The starting design is a 75-residue minibinder with no reliably predicted placement on its target, the bacterial enamine deaminase RidA.

Target sequence: MKIISTPNAPTPAGHYSQAIVYGGVVYVSGMLGIDPEHPDADPGGAGRQTRQALANVAAVLEEAGADLNCIVRMTVFVSGHELWGEVNAAYAEVMGDHRPARAIVPVQSFRPPYLVEIVATATLGN

Starting design: SRKKLMKKAKKIAKKLAKKLEKILKENGFEIVDLFVLPPRYSDDPNVAIAAVAVRVKDKKTGEEYSINITLEVKQ

Predicted starting complex, target first:
């Protein structure tokens, strides 16, 4: 079991790792739209937060020897159904032609100003 | 290496983003958001795709537009 840690993604704010590698699979923790170089900056709207959250996932995957094309499962939590369109558009911009198994799940529990959290699972055998 | 190709792609996209921001501001647009997207591979493993996403507002009309630019970056 390998613990992934990189300064290019947000520092864990609790009892978790950025990702764990086990059995050729990369399990990425939930990523908020925090800019790791400016963690106190305004994260902007849902679209910008989605781009940043995916960039954070990409940074963690890079440290694990993977990339966004290696993702097989993506779960996107959003703070309200009304955000679906903006989040989906930003997601599509980042992911391009790669279409992992995906769910977008509305929730109401994010602490302001965060609107989006993304959980990814990737394979190193891709 | 693939890591080297991805770093090159991100660097080129950052350079493009700076030039786009300047040109758009000089031509009557306000930058609402500008983001260099994480690079990815194309179907060709020797080619990376870099991208810049820009959202602008026309200062005269108030209308917002999305501009997306992709680059195929080769080793």
């Amino acid at each position: 079991m390998k613990i992934i840690s990189t300064p290019n993604a947000p520092t864990p704010a609790g009892h978790y790792s950025q990702a764990i590698v086990y059995g050729g699979v990369v399990y990425v923790s939930g990523m908020l739209g925090i800019d790791p170089e400016h963690p106190d900056a305004d994260p902007g709207g849902a679209g910008r937060q989605t781009r940043q959250a995916l960039a954070n996932v990409a940074a963690v995957l890079e440290e694990a020897g993977a990339d966004l094309n290696c993702i097989v499962r993506m779960t996107v939590f959003v703070s309200g159904h009304e955000l679906w369109g903006e989040v989906n558009a930003a997601y599509a911009e980042v992911m391009g032609d790669h279409r992992p198994a995906r769910a977008i799940v509305p929730v109401q529990s994010f602490r302001p100003p965060y609107l989006v959290e993304i959980v990814a699972t990737a394979t190193l055998g891709n | 290496s693939r890591k080297k190709l991805m770093k090159k792609a991100k660097k080129i996209a950052k350079k493009l983003a700076k030039k786009l921001e300047k040109i758009l501001k000089e031509n009557g647009f306000e930058i609402v958001d500008l983001f260099v997207l994480p690079p990815r591979y194309s179907d060709d493993p020797n080619v990376a795709i870099a991208a810049v996403a820009v959202r602008v507002k026309d200062k005269k009309t108030g209308e917002e537009y999305s501009i997306n630019i992709t680059l195929e970056v080769k080793q």

All structures and binding changes described here are computed predictions, not experimental observations. Each round makes replacements in the binder and is compared with the parent sequence, the best design up to that point.

Round 1. The binder's strand residues Asp33 and Arg55 have no assignable contacts. What does D33T/R55K do?

Result: It ranks worse and is dropped. The binder still lacks a defined placement, so contacts cannot explain the difference.

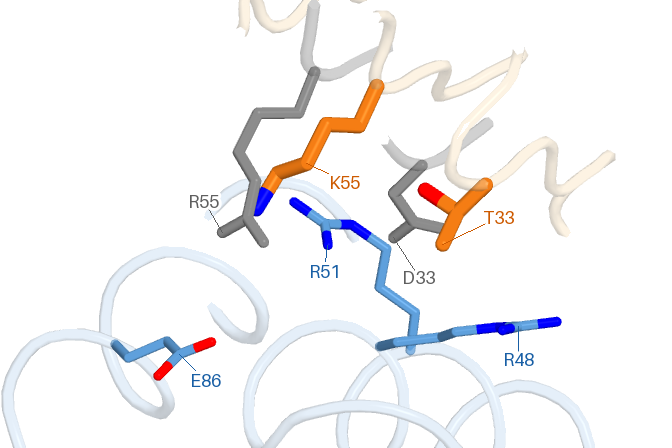
D33T/R55K near target Arg48, Arg51 and Glu86, with old side chains gray, new ones orange and target residues blue. In every panel, a dashed line is a polar contact in that particular model; the description keeps to bonds found in a majority of the models.

Round 2. Binder Lys7 in the first helix, Phe35 in the first strand, and loop residues Leu37 and Pro38 also lack defined partners. How does K7N/F35Y/L37R/P38W fare?

Result: The predicted effect is negative, and the parent sequence stays. Again, no settled interface offers an explanation.

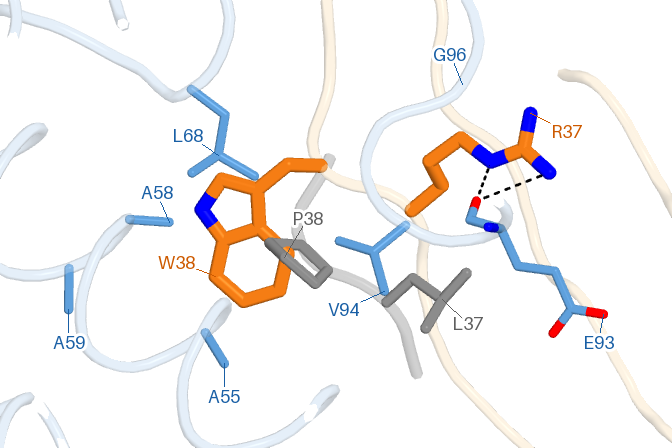
P38W and L37R with target Ala55, Ala58, Leu68 and Val94.

Round 3. What follows from P39V/R40K/A53L/R55H, which changes two loop and two second-strand residues, all without established contacts?

Result: The variant comes out ahead in the prediction and becomes the parent sequence. The binder now has a defined position. Its Lys40 rests against target Asn69 and hydrogen-bonds to the backbone of Val94 and Met95, while its Val39 grazes Asp67. On the strand, Leu53 contacts target Arg51 and Glu93, and His55 hydrogen-bonds to that glutamate. Loop and strand plausibly give two points of attachment, though no single replacement can be credited.

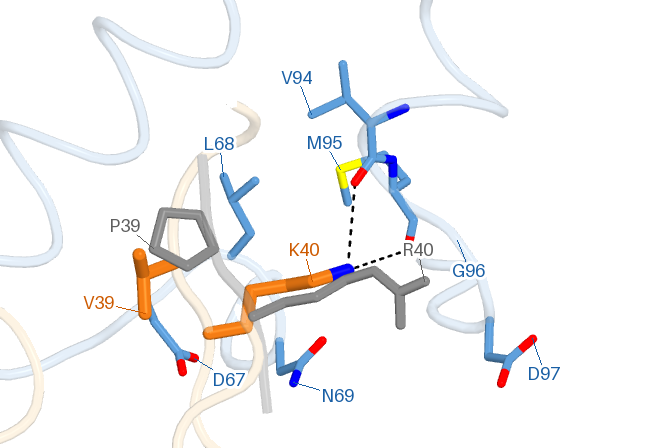
R40K and P39V with target Asp67, Asn69, Val94 and Met95.

Round 4. Binder Arg2, in the helix, only brushes target Gly65, and the backbone of loop residue Tyr41 hydrogen-bonds to target Asp67 and Asn69. What is the effect of R2W/Y41M?

Result: Predicted binding is stronger, and both replacements are kept. Trp2 lies against target Glu62 and Gly65, while Met41 retains the backbone bond to Asp67. A broad indole ring may suit the exposed backbone around a glycine.

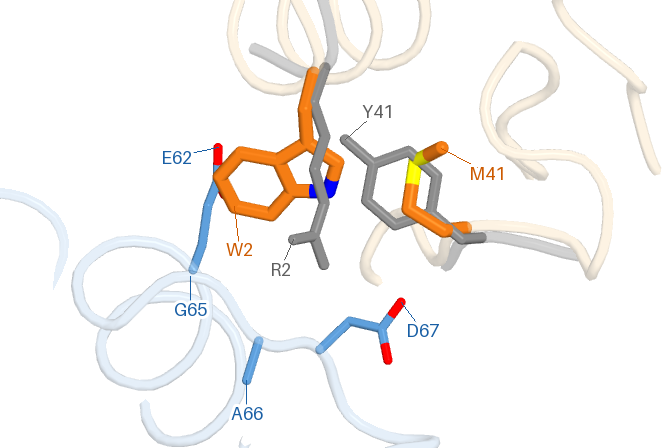
R2W/Y41M with target Glu62, Gly65 and Asp67.

Round 5. Binder Asp33 now forms salt bridges with target Arg48 and Arg51, and Phe35 leans on the latter. How does D33W/F35E compare?

Result: It ranks far worse and is discarded. The binder loses its defined placement, plausibly because tryptophan cannot supply the charge that paired with the arginines, although losing the phenyl ring may contribute.

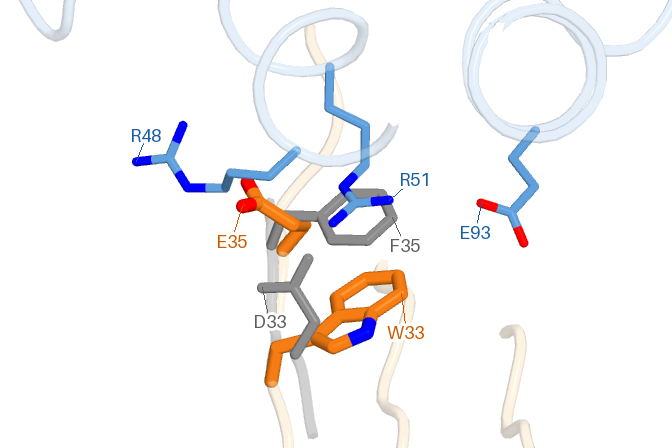
D33W/F35E with target Arg48, Arg51 and Glu93.

Round 6. Binder Asp33 and Phe35 engage those arginines, Leu37 contacts target Val94, and Val39 skims target Asp67. What happens with D33T/F35V/L37G/V39M?

Result: The calculation strongly disfavors it, leaving the parent sequence unchanged. No dependable binding position remains. Removing the acid while shrinking two hydrophobic side chains probably costs both charge pairing and packing.

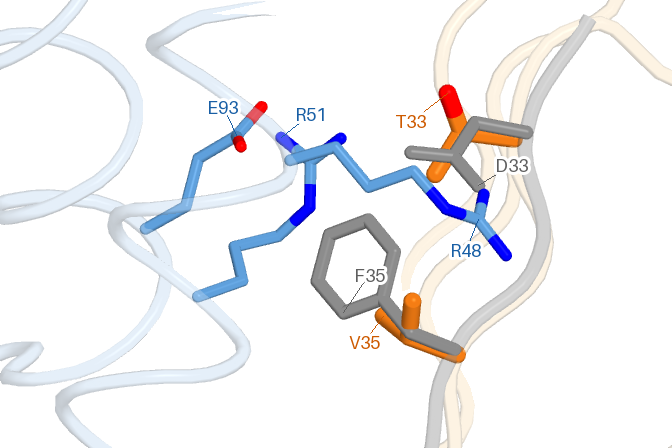
F35V and D33T laid onto the parent's pose, with target Arg48, Arg51 and Glu93.

Round 7. Binder Trp2 covers target Glu62 and Gly65, while Lys40 contacts target Asn69 and bonds to the Met95 backbone. Where does W2Q/K40Y rank?

Result: It comes out far behind in the prediction and is set aside. Gln2 finds no lasting partner. Tyr40 touches target Asp67 and Asn69 but lacks the backbone bond, and binder Lys10 loses its salt bridge to target Glu62. Helix and loop both appear to lose their grip.

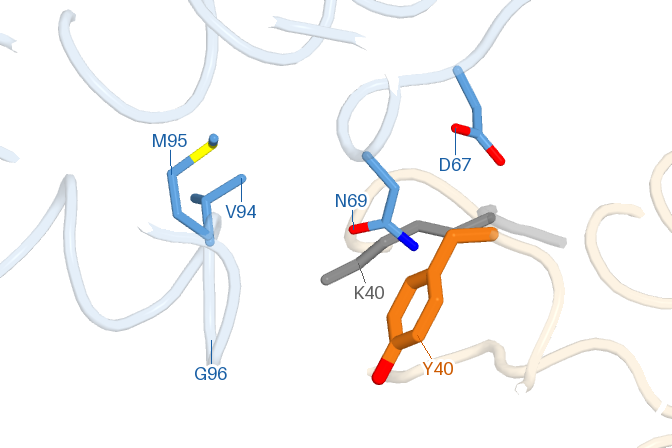
K40Y with target Asp67, Asn69 and Met95.

Round 8. The binder's helix residue Lys10 pairs with target Glu62, and its Phe35 rests on target Arg51. What does K10R/F35I change?

Result: Predicted binding is weaker, so neither replacement is kept. Arg10 preserves the salt bridge and Ile35 still meets Arg51, but binder Trp2 loses its packing against Glu62. A branched side chain may fit against arginine less well than a flat ring, or Arg10 may disturb the helix contacts.

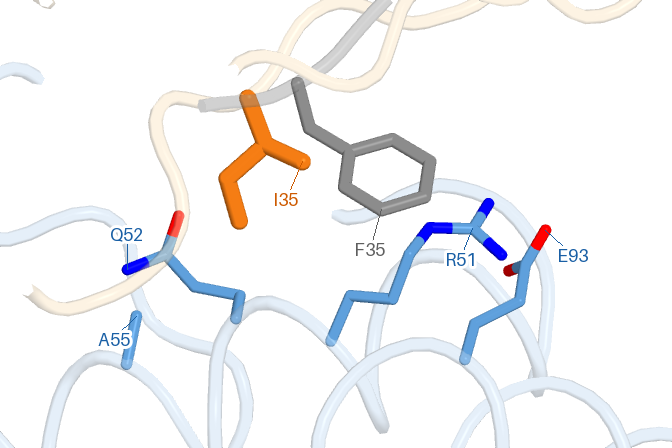
F35I with target Arg51, Gln52 and Ala55.

Round 9. Binder Trp2 meets target Glu62 and Gly65, Lys40 and Met41 bond to target Met95 and Asp67 respectively, and Leu53 contacts target Glu93. What if W2R/K40R/M41Y/L53A restores their starting identities?

Result: The variant ranks worse and is not retained. Arg40 bonds to the target's Val94 backbone, the Tyr41 backbone bonds to target Asp67 and Asn69, and binder Leu37 gains contacts. However, Arg2 and Ala53 hardly reach the target, so lost packing there may outweigh the gains.

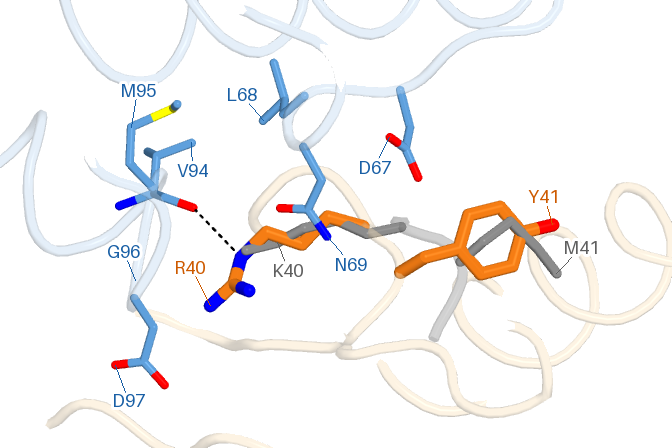
K40R and M41Y with target Asp67, Asn69, Val94 and Met95.

Round 10. Binder Met6, in the helix, and Val39 lightly touch target Glu62 and Asp67 respectively, while Lys40 bonds to the target's Met95 backbone. How does M6K/V39H/K40H perform?

Result: The predicted effect is strongly negative, and the parent sequence stands. Placement becomes uncertain. Histidine is shorter than lysine and mostly neutral, making position 40 a likely contributor, though it is not changed alone.

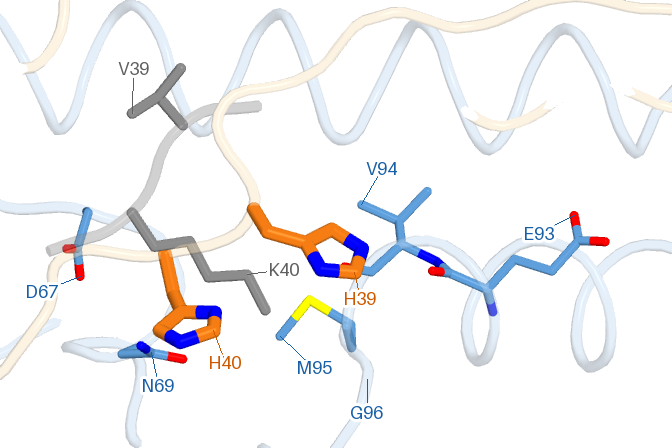
K40H and V39H superimposed on the parent's pose, with target Asp67, Asn69 and Met95.

Round 11. Binder Asp33 and Phe35 face the target arginines, His55 hydrogen-bonds to target Glu93, and third-strand Ser66 just reaches that glutamate. What comes of D33E/F35I/H55S/S66Q?

Result: Predicted binding is much weaker, and the set is dropped. The binder has no clear position despite keeping an acid at 33. The acid's length may matter, or serine may be too short to stand in for His55.

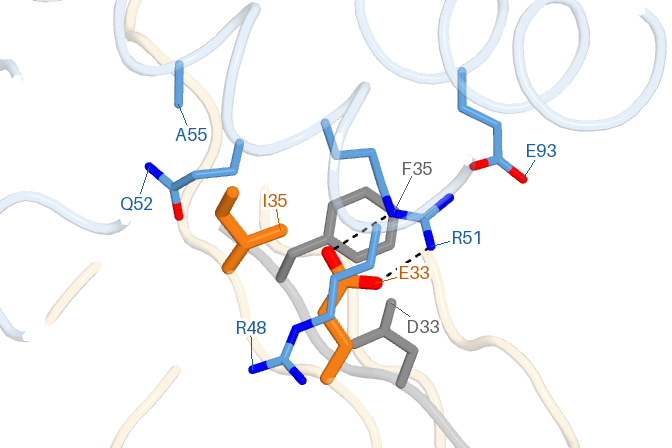
D33E and F35I with target Arg48, Arg51 and Gln52.

Round 12. Binder Trp2, Phe35, Lys40 and Leu53 sit against target Glu62, Arg51, Asn69 and Glu93 respectively. How does the calculation treat W2Y/F35E/K40R/L53Y?

Result: It is disfavored and not carried forward. Tyr2 bonds to the target's Ala66 backbone, Glu35 forms a salt bridge with target Arg51, and Tyr53 contacts Arg51 and Glu93. Arg40 stays against Asn69 but lacks the bond to target Met95. The new polar contacts apparently do not repay what is lost.

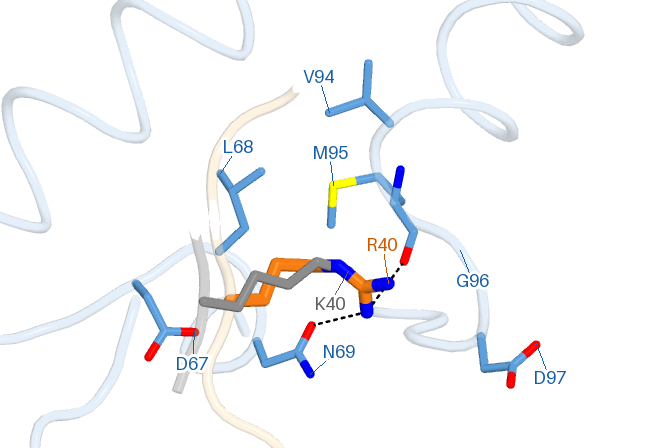
K40R with target Asn69, Val94 and Met95.

Round 13. Binder Trp2 lies over target Glu62 and Gly65, Leu37 touches target Val94, and His55 bonds to target Glu93. What does W2R/L37F/H55R yield?

Result: It comes out behind in the prediction, so the parent sequence remains. Arg2 bonds to the Gly65 backbone and pairs with target Asp67, and Phe37 contacts Glu93 and Val94. Arg55 forms a salt bridge with Glu93 but also approaches target Arg51. That repulsion, or the missing indole, may offset the new charge pairs.

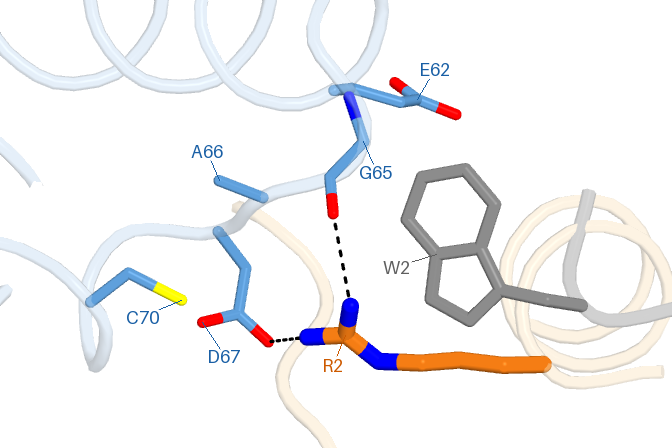
W2R with target Glu62, Gly65 and Asp67.

Round 14. With binder Leu37 on target Val94, and Lys40 engaging target Asn69 and Met95, how does L37F/K40E fare?

Result: It ranks far worse and is rejected. No reliable placement survives. Since Phe37 is compatible with a defined interface in round 13, charge reversal is the likelier cause: glutamate cannot donate hydrogen bonds to backbone carbonyls and may be repelled by target Asp67.

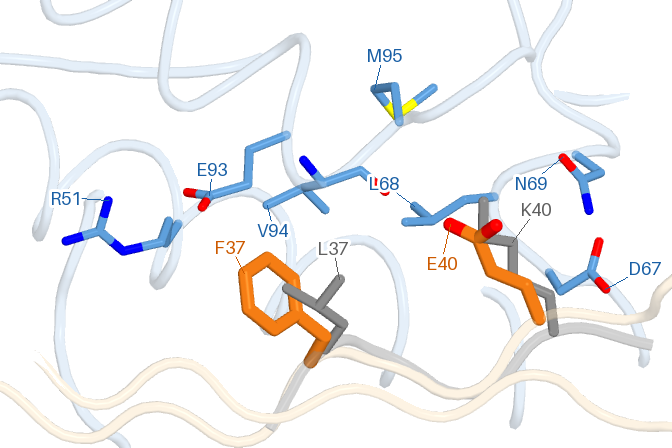
L37F/K40E with target Asp67, Asn69, Val94 and Met95.

Round 15. Neither Lys3 in the binder's helix nor Glu64 in its third strand consistently contacts the target. What is the effect of K3R/E64K?

Result: The predicted effect is positive, and both enter the parent sequence. Arg3 hydrogen-bonds to the backbone of target Glu62 and Glu63, plausibly securing the binder's helix. Lys64 has no regular partner, though an indirect contribution remains possible.

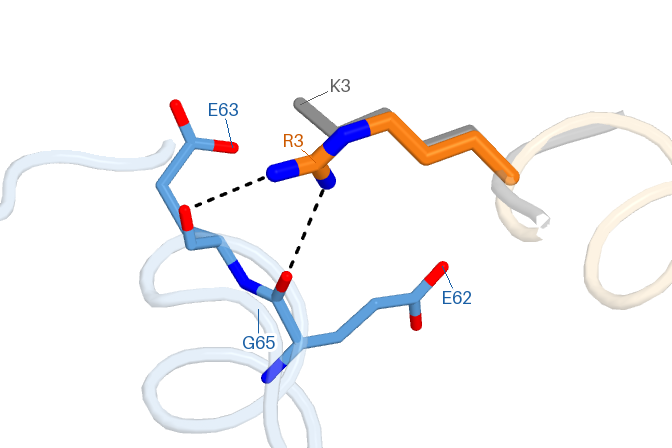
K3R with target Glu62, Glu63 and Gly65.

Round 16. Binder Leu24 in the helix and Leu34 in the first strand lack persistent target contacts, while Leu53 rests on target Glu93. Where does L24F/L34V/L53S land?

Result: The calculation favors it, and it becomes the parent sequence. Ser53 hydrogen-bonds to Glu93, Val34 grazes target Arg48, and Phe24 has no stable target partner. Binder Phe35 gains packing against target Arg48, Gln52 and Ala55, suggesting that the replacements together let the strands settle more closely.

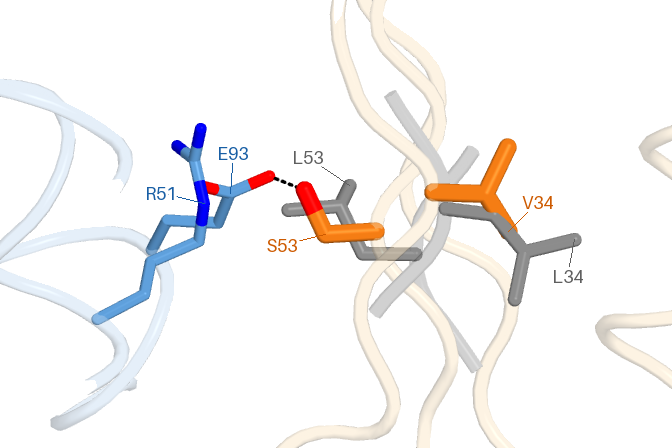
L53S and L34V with target Arg51 and Glu93.

Round 17. Binder Arg3 bonds to the target backbone at Glu62, Lys40 does so at Val94 and Met95, and His55 bonds to target Arg51 and Glu93. What does R3H/K40L/H55R do?

Result: Predicted binding is far weaker, and the variant is dropped. Its placement is unresolved. Leucine cannot make lysine's side-chain hydrogen bonds, histidine has less reach than Arg3, and Arg55 may repel Arg51, so any of the three could contribute.

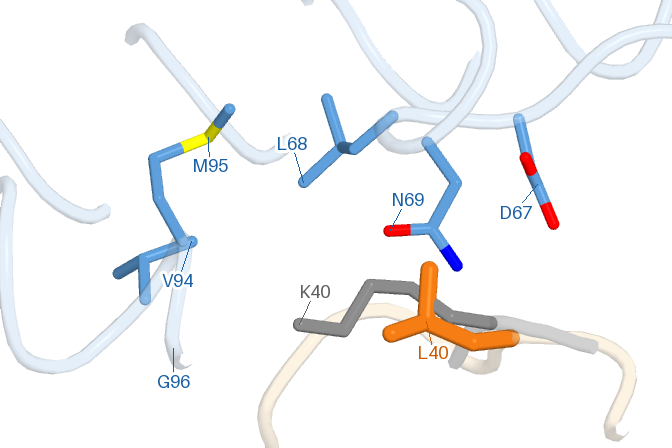
K40L with target Leu68, Val94 and Met95.

The best design comes from round 16. It ranks far better than the start and has a confidently predicted interface.

Final design: SWRKLMKKAKKIAKKLAKKLEKIFKENGFEIVDVFVLPVKMSDDPNVAIAAVSVHVKDKKTGEKYSINITLEVKQ

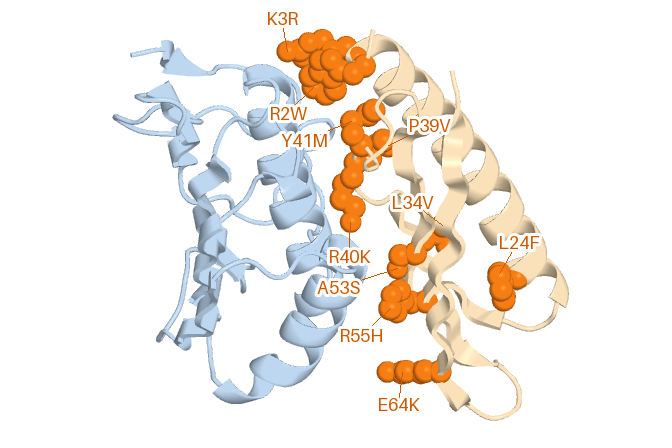
The final complex, with the target pale blue, the binder pale orange and side chains that differ from the start as orange spheres.

Against this target, the predictions favor a binder that engages with strands, loop and helix together, although replacements come in groups and individual preferences are inferred. On the strands, they favor a short acid at 33 for target Arg48 and Arg51, an aromatic ring at 35 against those arginines, Gln52 and Ala55, and compact hydrogen-bonding residues, Ser53 and His55, for target Glu93.

In the loop, hydrophobic Leu37 and Pro38 together cover target Ala55, Ala58, Leu68 and Val94. Lysine at 40 donates hydrogen bonds to the target backbone at Val94 and Met95, and position 41 uses its own backbone to meet target Asp67 and Asn69. In the helix, a large aromatic at 2 and basic residues at 3 and 10 gather around target Glu62.

The calculation disfavors the variants that replace binder Trp2, Asp33, Phe35 or Lys40, or put arginine at 55 beside target Arg51. New salt bridges alone do not ensure stronger predicted binding when existing packing and backbone hydrogen bonds are given up.